The target is a STAS domain-containing protein from Taibaiella.

Target sequence: MEFKIDTKPTYTVITPETGALSANLAEEIRQKIAELTITGSHNFIVNLHNCSDMEIAAGNQLIELHQSLYNQDSSLVFTEVPECVLQTMKQQQFHLSLNLTPSMQEAVDIISMEVLERDLFKEL

Starting nanobody, numbered sequentially along the chain: DVQLVESGGGLVQPGGSLRLSCAASESTYRFYVMAWYRQGPGEQRELVAVIARSWRTGYADSVKGRFTISRDNAKNMVYLLMSNLRPEDTAVYYCNRGITDPWGQGTQVTVSS

The two are predicted to dock like this:
Amino acid sequence: MEFKIDTKPTYTVITPETGALSANLAEEIRQKIAELTITGSHNFIVNLHNCSDMEIAAGNQLIELHQSLYNQDSSLVFTEVPECVLQTMKQQQFHLSLNLTPSMQEAVDIISMEVLERDLFKEL
Amino acid sequence: DVQLVESGGGLVQPGGSLRLSCAASESTYRFYVMAWYRQGPGEQRELVAVIARSWRTGYADSVKGRFTISRDNAKNMVYLLMSNLRPEDTAVYYCNRGITDPWGQGTQVTVSS
């Protein structure tokens, strides 16, 4: 239930401290992101390095969260996904719907690119 | 690292069509938003069309319904199909990922009777 929160000027990193990537944890991530959005955050990196397993129901919840944020000019990227979680995501094809990256630097790169995309659409 | 080469411009009569091409030198190109810009004589460069990683598209009001942006990630190509061309579309056309890359030479489109 506890998260490590690290707020940077252009993104916020959310790190679950431990446990399975369960439907309950996915809902808690959604709620934490909603709280952070109210305080002005729009770009989120979820670092999963402490997660040990994954429930399939959590994947669908995270896809819904990703789509909701994308539609609100916001970004969600998952990084440092443990191999067992990554294999489950690939088997269920969740990786086709989510931003998954192996490293924090790649996650930051995805955020930067999505910010540029939003700026270009606004310029039109 | 990334090189973008515009082509397909030319002289065309009003009402005509052209397809512009933008070739990228690297396969990582498919992970980026891409845009077409244009610069008419004595004018500032303006954004014309955008295509997102998700294939979502957007257009300047002056070209909506006449221009279509598309991409082919297997060939590292972005296209701008221009239909029903008007003299005011006369410009040098550029593709770019935004303003972080150097601009190429562009491709000249001239619409004249």

All structures and binding effects here are model predictions, so experiments might show something different.

We begin with three nanobody replacements: Phe31 to Pro and Val33 to Tyr in CDR1, and Ala52 to Tyr in CDR2. Phe31 grazes the target's Met113, Val33 rests on its Leu116, Glu117 and Leu120, and Ala52 on its Glu117 and Phe121. The variant scores far below the starting design, our reference. No reliable binding arrangement emerges, perhaps because two tyrosines cannot fit where small side chains meet a helix.

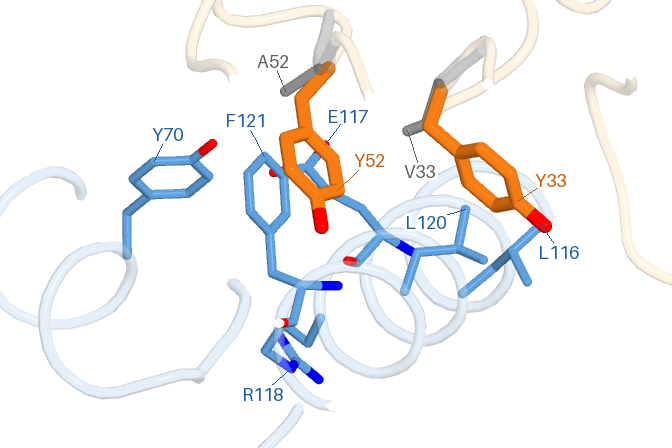
Val33 to Tyr and Ala52 to Tyr, laid onto the earlier pose near target Leu116, Glu117, Leu120 and Phe121, with old side chains gray, new ones orange and target residues blue. The close-ups each come from a single predicted structure, whose polar contacts are dashed; the text follows the consensus of the predictions, so the two can differ.

Next, in CDR2, come Ala52 to Gly, Arg56 to His and Gly58 to Leu. All three original residues touch the target's Phe121, Gly58 only lightly. The combination is predicted to be very damaging. The nanobody has no convincing placement, and we cannot single out a cause.

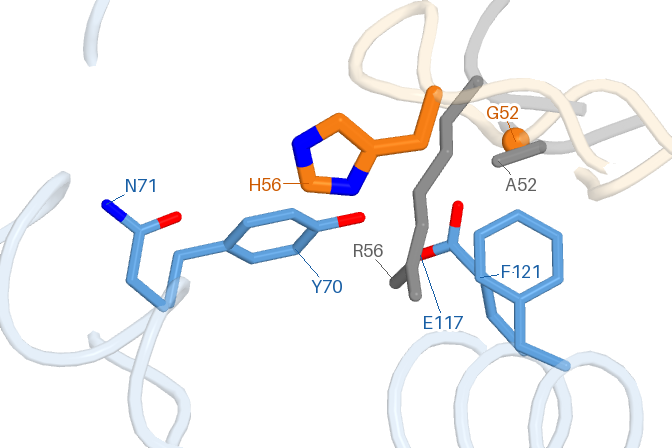
Arg56 to His and Ala52 to Gly, with target Tyr70, Glu117 and Phe121.

Now take Arg56 to Leu and Gly58 to Ser. Arg56 lies against the target's Phe121, while Gly58 brushes Phe121 and Leu124. This pair is predicted to weaken binding. Leucine keeps the Phe121 contact and serine sits more closely on both residues, so the contacts do not explain the loss.

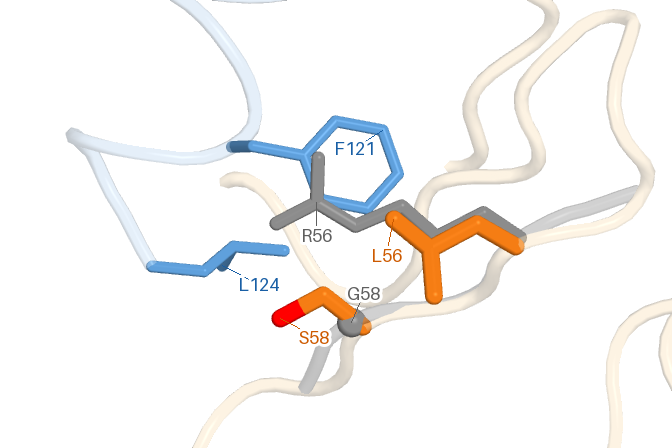
Gly58 to Ser and Arg56 to Leu, with target Phe121 and Leu124.

Staying in CDR2, we combine Ala52 to Gly, Arg53 to Ala and Ser54 to Tyr. Ala52 sits on the target's Glu117 and Phe121. Arg53 touches Met113, hydrogen-bonds to Asn99 and forms a salt bridge with Glu114, and Ser54 hydrogen-bonds to Tyr70. The variant scores above the reference and takes its place.

Tyr54 now lies against the target's His66, Tyr70, Ser97 and Asn99, with hydrogen bonds to Asn99 and the backbone of Leu98 and Asn99. The backbone of Ala53 bonds to Glu117, which also pairs with the nanobody's Arg56. The smaller neighbors plausibly let the tyrosine bring both its ring and its hydroxyl to this partly polar patch, though the credit belongs to the set.

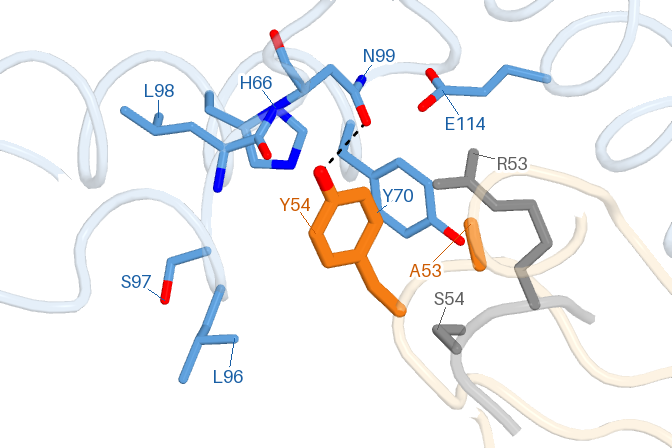
Ser54 to Tyr and Arg53 to Ala, with target His66, Tyr70, Ser97, Leu98, Asn99 and Glu114.

In CDR3, we try Gly98 to Ser and Ile99 to Arg. Gly98 skims the target's Leu116 and Leu120, and Ile99 has no lasting partner. The pair is predicted to be advantageous, and both are carried forward. Ser98 settles onto Leu116, and Arg99 forms a salt bridge with the target's Glu123. Putting a positive charge within reach of that acid is a likely contributor.

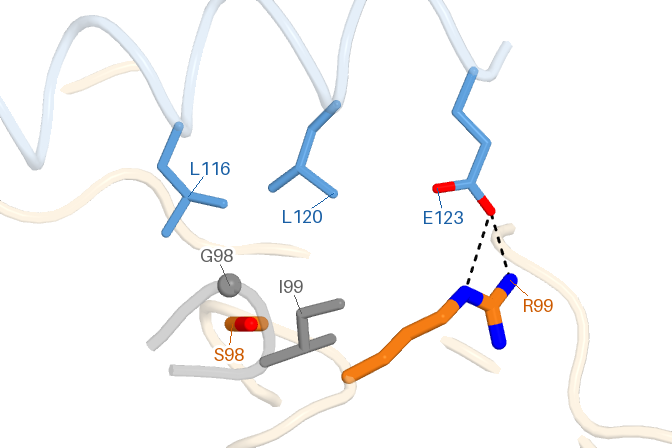
Ile99 to Arg and Gly98 to Ser, with target Leu116, Leu120 and Glu123.

Consider Val33 to Gly with Tyr54 to Lys. Val33 covers the target's Leu116, Glu117 and Leu120, and Tyr54 fills the patch around His66 and Tyr70. The prediction is that this is harmful. Gly33 makes only glancing contact, although the nanobody's Tyr32 and Ala35 take up the two leucines. Lys54 retains just a hydrogen bond to Asn99, so losing the ring may be the greater cost.

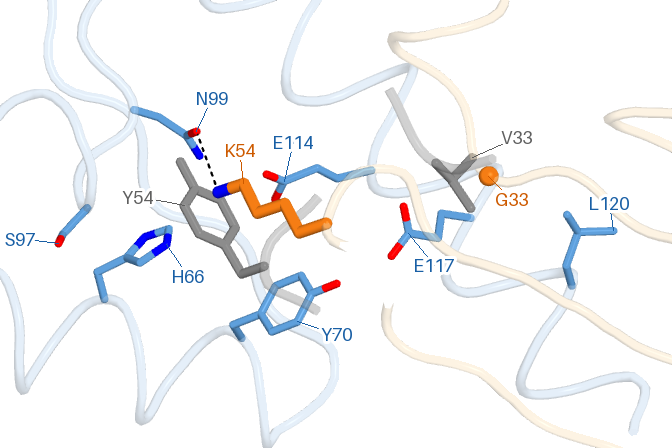
Tyr54 to Lys and Val33 to Gly, with target His66, Tyr70, Asn99, Glu117 and Leu120.

Another variant joins Val50 to Met, Tyr54 to Arg and Gly58 to Leu. Val50 nestles against the target's Leu120, Phe121 and Leu124, Gly58 lies at the edge of that surface, and Tyr54 holds its patch. It falls far below the reference, with no dependable pose. Losing the tyrosine and crowding the hydrophobic surface could both matter.

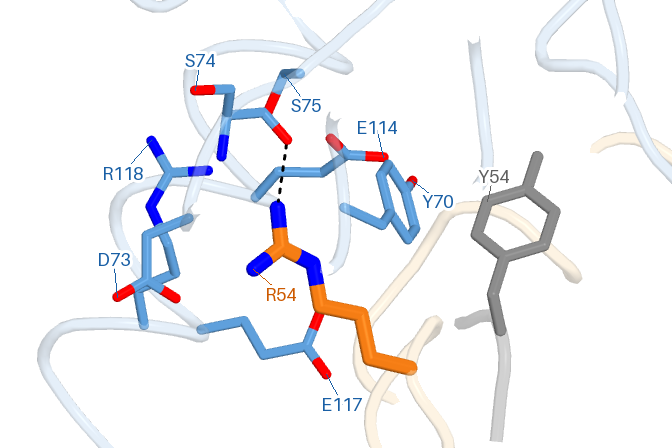
Tyr54 to Arg, with target Tyr70, Asp73, Glu114 and Glu117.

We turn to Arg30 to Glu, Phe31 to Leu and Arg99 to Ser. Arg30 hydrogen-bonds to the target's backbone at Leu96 and Leu98, Phe31 touches its Asn99 and Ile110, and Arg99 pairs with its Glu123. Predicted binding weakens sharply. None of the new residues finds a steady partner, and the nanobody's Tyr54 loses hydrogen bonds too, suggesting that the effect spreads across the interface.

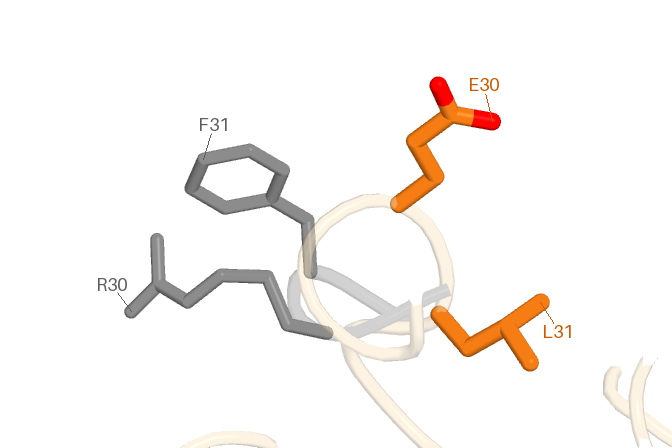
Phe31 to Leu and Arg30 to Glu, with the old binder laid onto the new pose and no target residue near enough to draw.

Arg30 to Glu also appears with Phe31 to Lys and Val33 to Ala. These CDR1 residues meet, respectively, the target's backbone, Asn99 and Ile110, and the helix around Leu116. This variant scores below the reference. Lys31 still reaches Ile110 and Ala33 keeps Glu117, but Glu30 makes no stable contact. Glutamate cannot donate hydrogen bonds to backbone carbonyls as arginine can, which may be part of the reason.

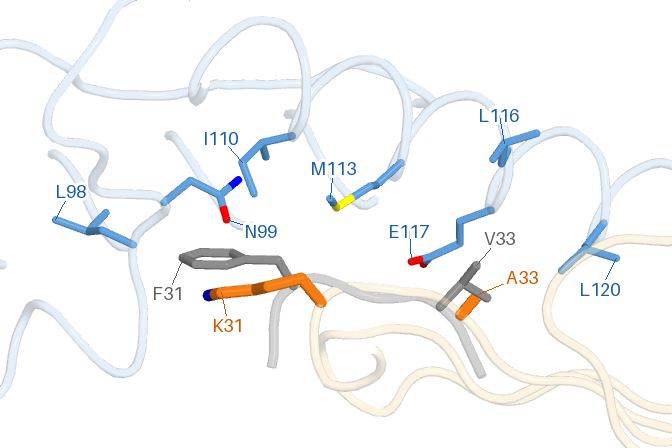
Phe31 to Lys and Val33 to Ala, with target Asn99, Ile110, Leu116, Glu117 and Leu120.

Back in CDR2, we have Gly52 to Arg and Arg56 to Met. Gly52 lightly touches the target's Tyr70, Glu117 and Phe121. Arg56 now lies on Tyr70 and Phe121 and forms salt bridges with Asp73 and Glu117. The change is predicted to be severely damaging, and no credible complex results. Arginine is probably too large for position 52, and methionine has no charge to offer the acids.

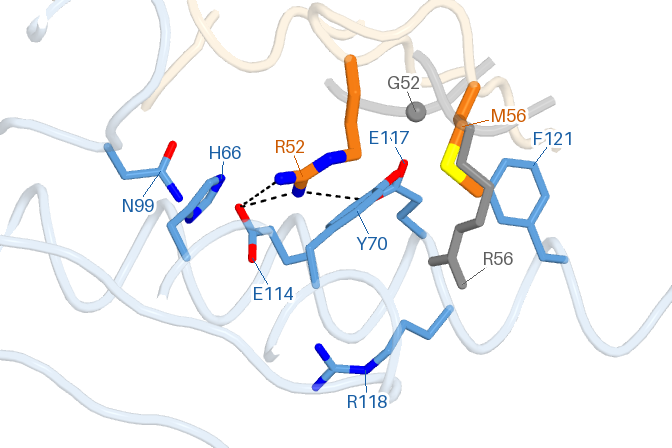
Arg56 to Met and Gly52 to Arg, with target Tyr70, Glu117 and Phe121.

What about Arg30 to Phe with Thr57 to Arg? Arg30 bonds to the target's backbone, while Thr57 just reaches its Phe121. The variant lands far below the reference. Arg57 is equally marginal, Phe30 has no steady contact, and the nanobody's Phe31 leaves Ile110. Arg30 may help to hold CDR1 in position.

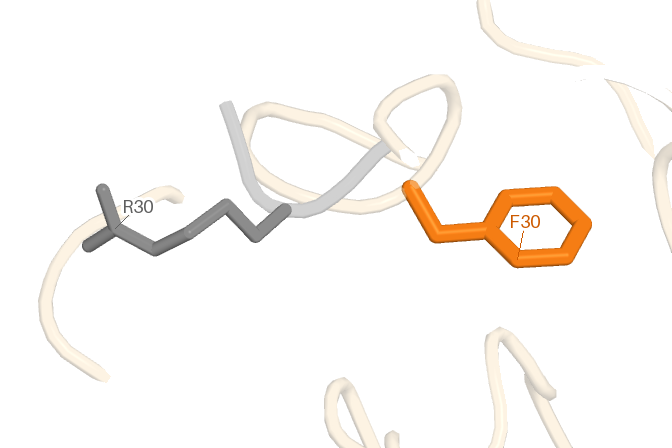
Arg30 to Phe, with the old binder laid onto the new pose and no target residue within drawing range.

Now we combine Arg30 to Glu, Phe31 to Leu and Val33 to Ala, at the positions facing the target's Leu96 and Leu98 backbone, Ile110 and Leu116. This is predicted to be very harmful. Glu30 is again unengaged, Leu31 shifts to Met113, and the nanobody's Tyr54 loses its bonds to the target backbone. Only position 31 differs from the earlier Lys31 variant, so leucine seems the poorer choice in this setting.

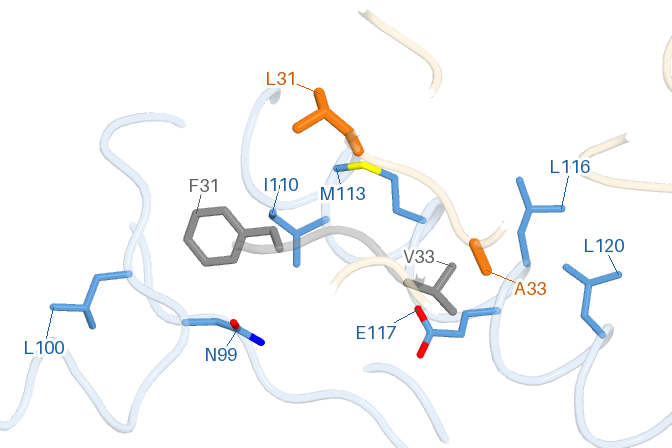
Val33 to Ala and Phe31 to Leu, with target Ile110, Met113, Leu116, Glu117 and Leu120.

Next is Val33 to Gly with Asp101 to Gly. Val33 contacts the target's Leu116, Glu117 and Leu120, whereas Asp101, in CDR3, has no regular partner. The pair is predicted to strengthen binding and becomes the reference.

Neither glycine contributes much contact. Instead, the nanobody's Tyr32 meets Leu116, its Ala35 meets Leu120, and its framework Tyr37 hydrogen-bonds to Glu123. Removing valine may let the helix sit closer, and removing aspartate may ease repulsion from an acidic surface. Gly33 also appeared in the weaker Lys54 variant, which points toward the lysine as the problem there.

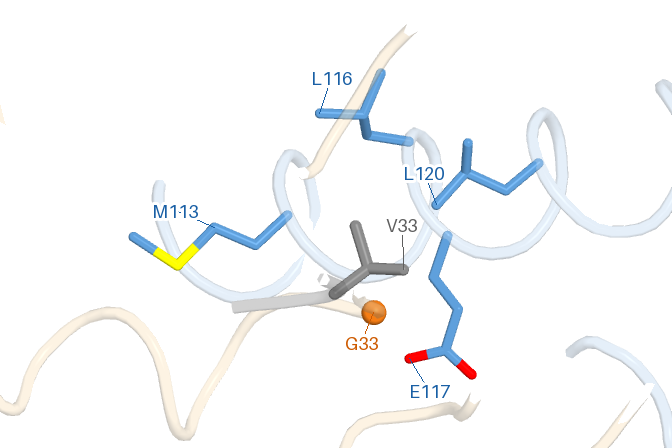
Val33 to Gly, with target Met113, Leu116, Glu117 and Leu120.

From here we test Tyr54 to Thr and Thr57 to Met. Tyr54 spans the target's His66, Tyr70, Ser97 and Asn99, and Thr57 grazes Phe121. The result scores far below the reference. Met57 adds nothing, Thr54 only skims Tyr70 and Glu117, and the nanobody's Ala53 and Arg56 lose their hold on Tyr70. Threonine has a hydroxyl but apparently lacks the necessary reach and surface.

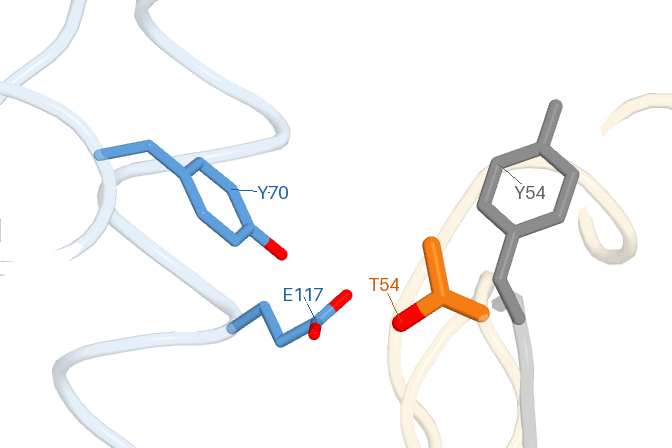
Tyr54 to Thr, with the old binder laid onto the new pose beside target Tyr70 and Glu117.

Then come Arg56 to Trp, Gly58 to Glu and Arg97 to Val. Arg56 engages the target's Tyr70, Phe121, Asp73 and Glu117, although it is close to the like-charged Arg118. Gly58 brushes Phe121 and Leu124, and Arg97 brushes Leu120. A large loss of binding is predicted, with no trustworthy pose. Removing two positive charges and adding a negative one probably suits this acidic face badly.

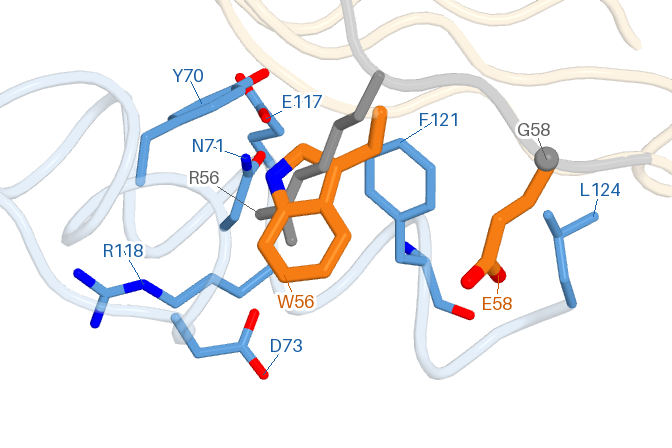
Arg56 to Trp and Gly58 to Glu, laid onto the earlier pose near target Asp73, Glu117, Phe121 and Leu124.

We also try Ala53 to Leu, Gly58 to Ile and Tyr59 to His. The backbone of Ala53 bonds to the target's Tyr70 and Glu117, while the other two lightly touch its Leu124. The trio is predicted to be highly damaging. Its placement is uncertain, so crowding by the branched side chains is only a guess.

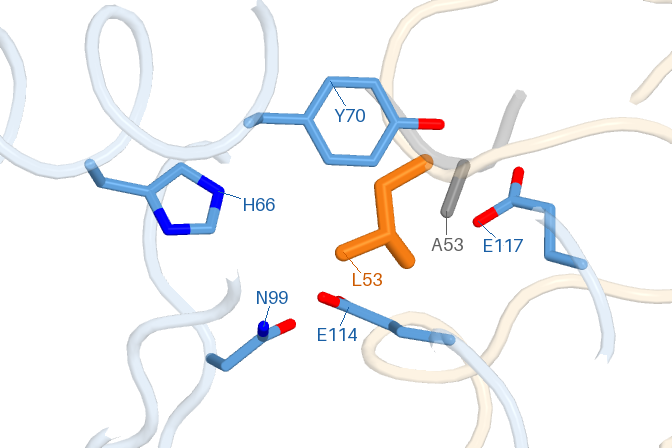
Ala53 to Leu, with target His66, Tyr70, Asn99, Glu114 and Glu117.

Take Tyr32 to His with Arg56 to Glu. Tyr32 rests on the target's Met113 and Leu116, and Arg56 bridges to its Asp73 and Glu117. This variant ranks far beneath the reference. His32 trades Leu116 for Ile110. Glu56 hydrogen-bonds to Tyr70 but sits near Glu117, so attraction has probably become repulsion.

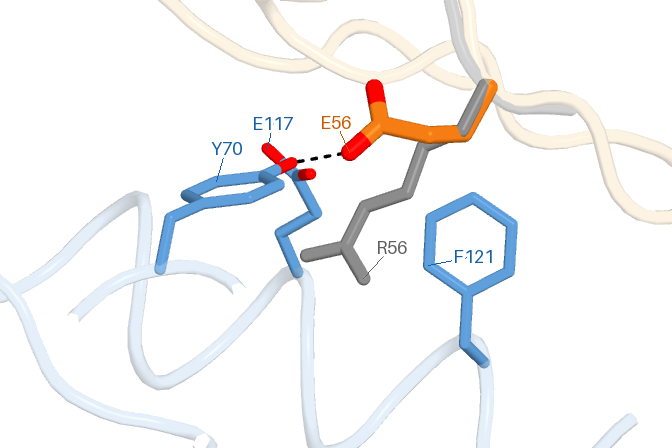
Arg56 to Glu, with the old binder laid onto the new pose beside target Tyr70, Glu117 and Phe121.

Now we make Arg30 to Lys and Arg99 to Lys. In this reference, Arg30 bonds to the backbone of the target's His95, and Arg99 pairs with its Glu123. Although charge is preserved, the pair is predicted to be harmful. Lys30 loses contact, and Lys99 touches Glu123 without a salt bridge. Arginine's longer reach and broader hydrogen-bonding group seem to matter at one or both sites.

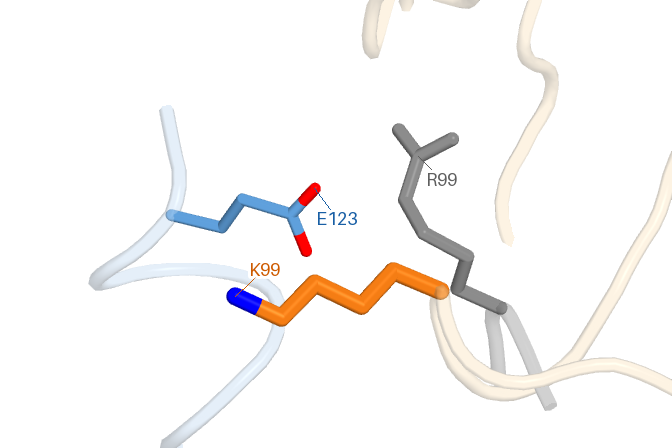
Arg99 to Lys, with target Glu123.

The best design therefore carries Gly33, Gly52, Ala53, Tyr54, Ser98, Arg99 and Gly101. It scores far above the start, and its interface is predicted with confidence.

Final sequence: DVQLVESGGGLVQPGGSLRLSCAASESTYRFYGMAWYRQGPGEQRELVAVIGAYWRTGYADSVKGRFTISRDNAKNMVYLLMSNLRPEDTAVYYCNRSRTGPWGQGTQVTVSS

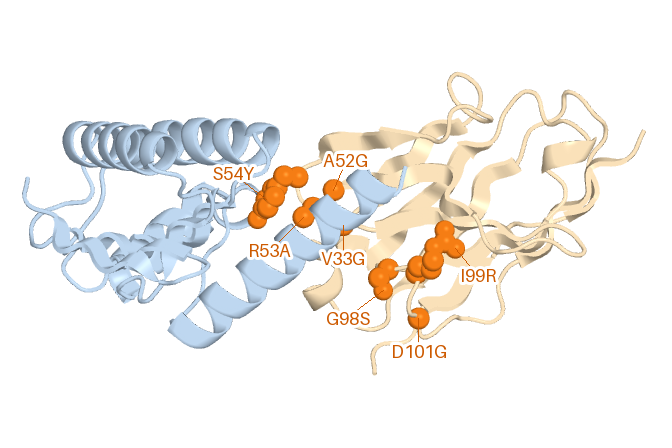
The whole final complex, with the target pale blue, the nanobody pale orange and side chains that differ from the start as orange spheres.

So what does this target want? The predictions favor a tyrosine at nanobody position 54, filling the patch formed by the target's His66, Tyr70, Ser97 and Asn99. They favor arginines at 56 for the target's Asp73 and Glu117, at 99 for its Glu123, and at 30 for the backbone near its His95. The nanobody's Phe31, Tyr32, Ala35, Leu47 and Val50 cover the hydrophobic surface running from the target's Ile110 to its Leu124, with nanobody Tyr37 bonding to Glu123. Small residues are preferred at nanobody positions 33, 52, 53 and 58.

The models argue against bulk at those positions, acids at 30 or 56, and giving up the Tyr54 ring, and even lysine looks a doubtful substitute for arginine. Because the replacements came in groups, these preferences remain inferences from the pattern across variants.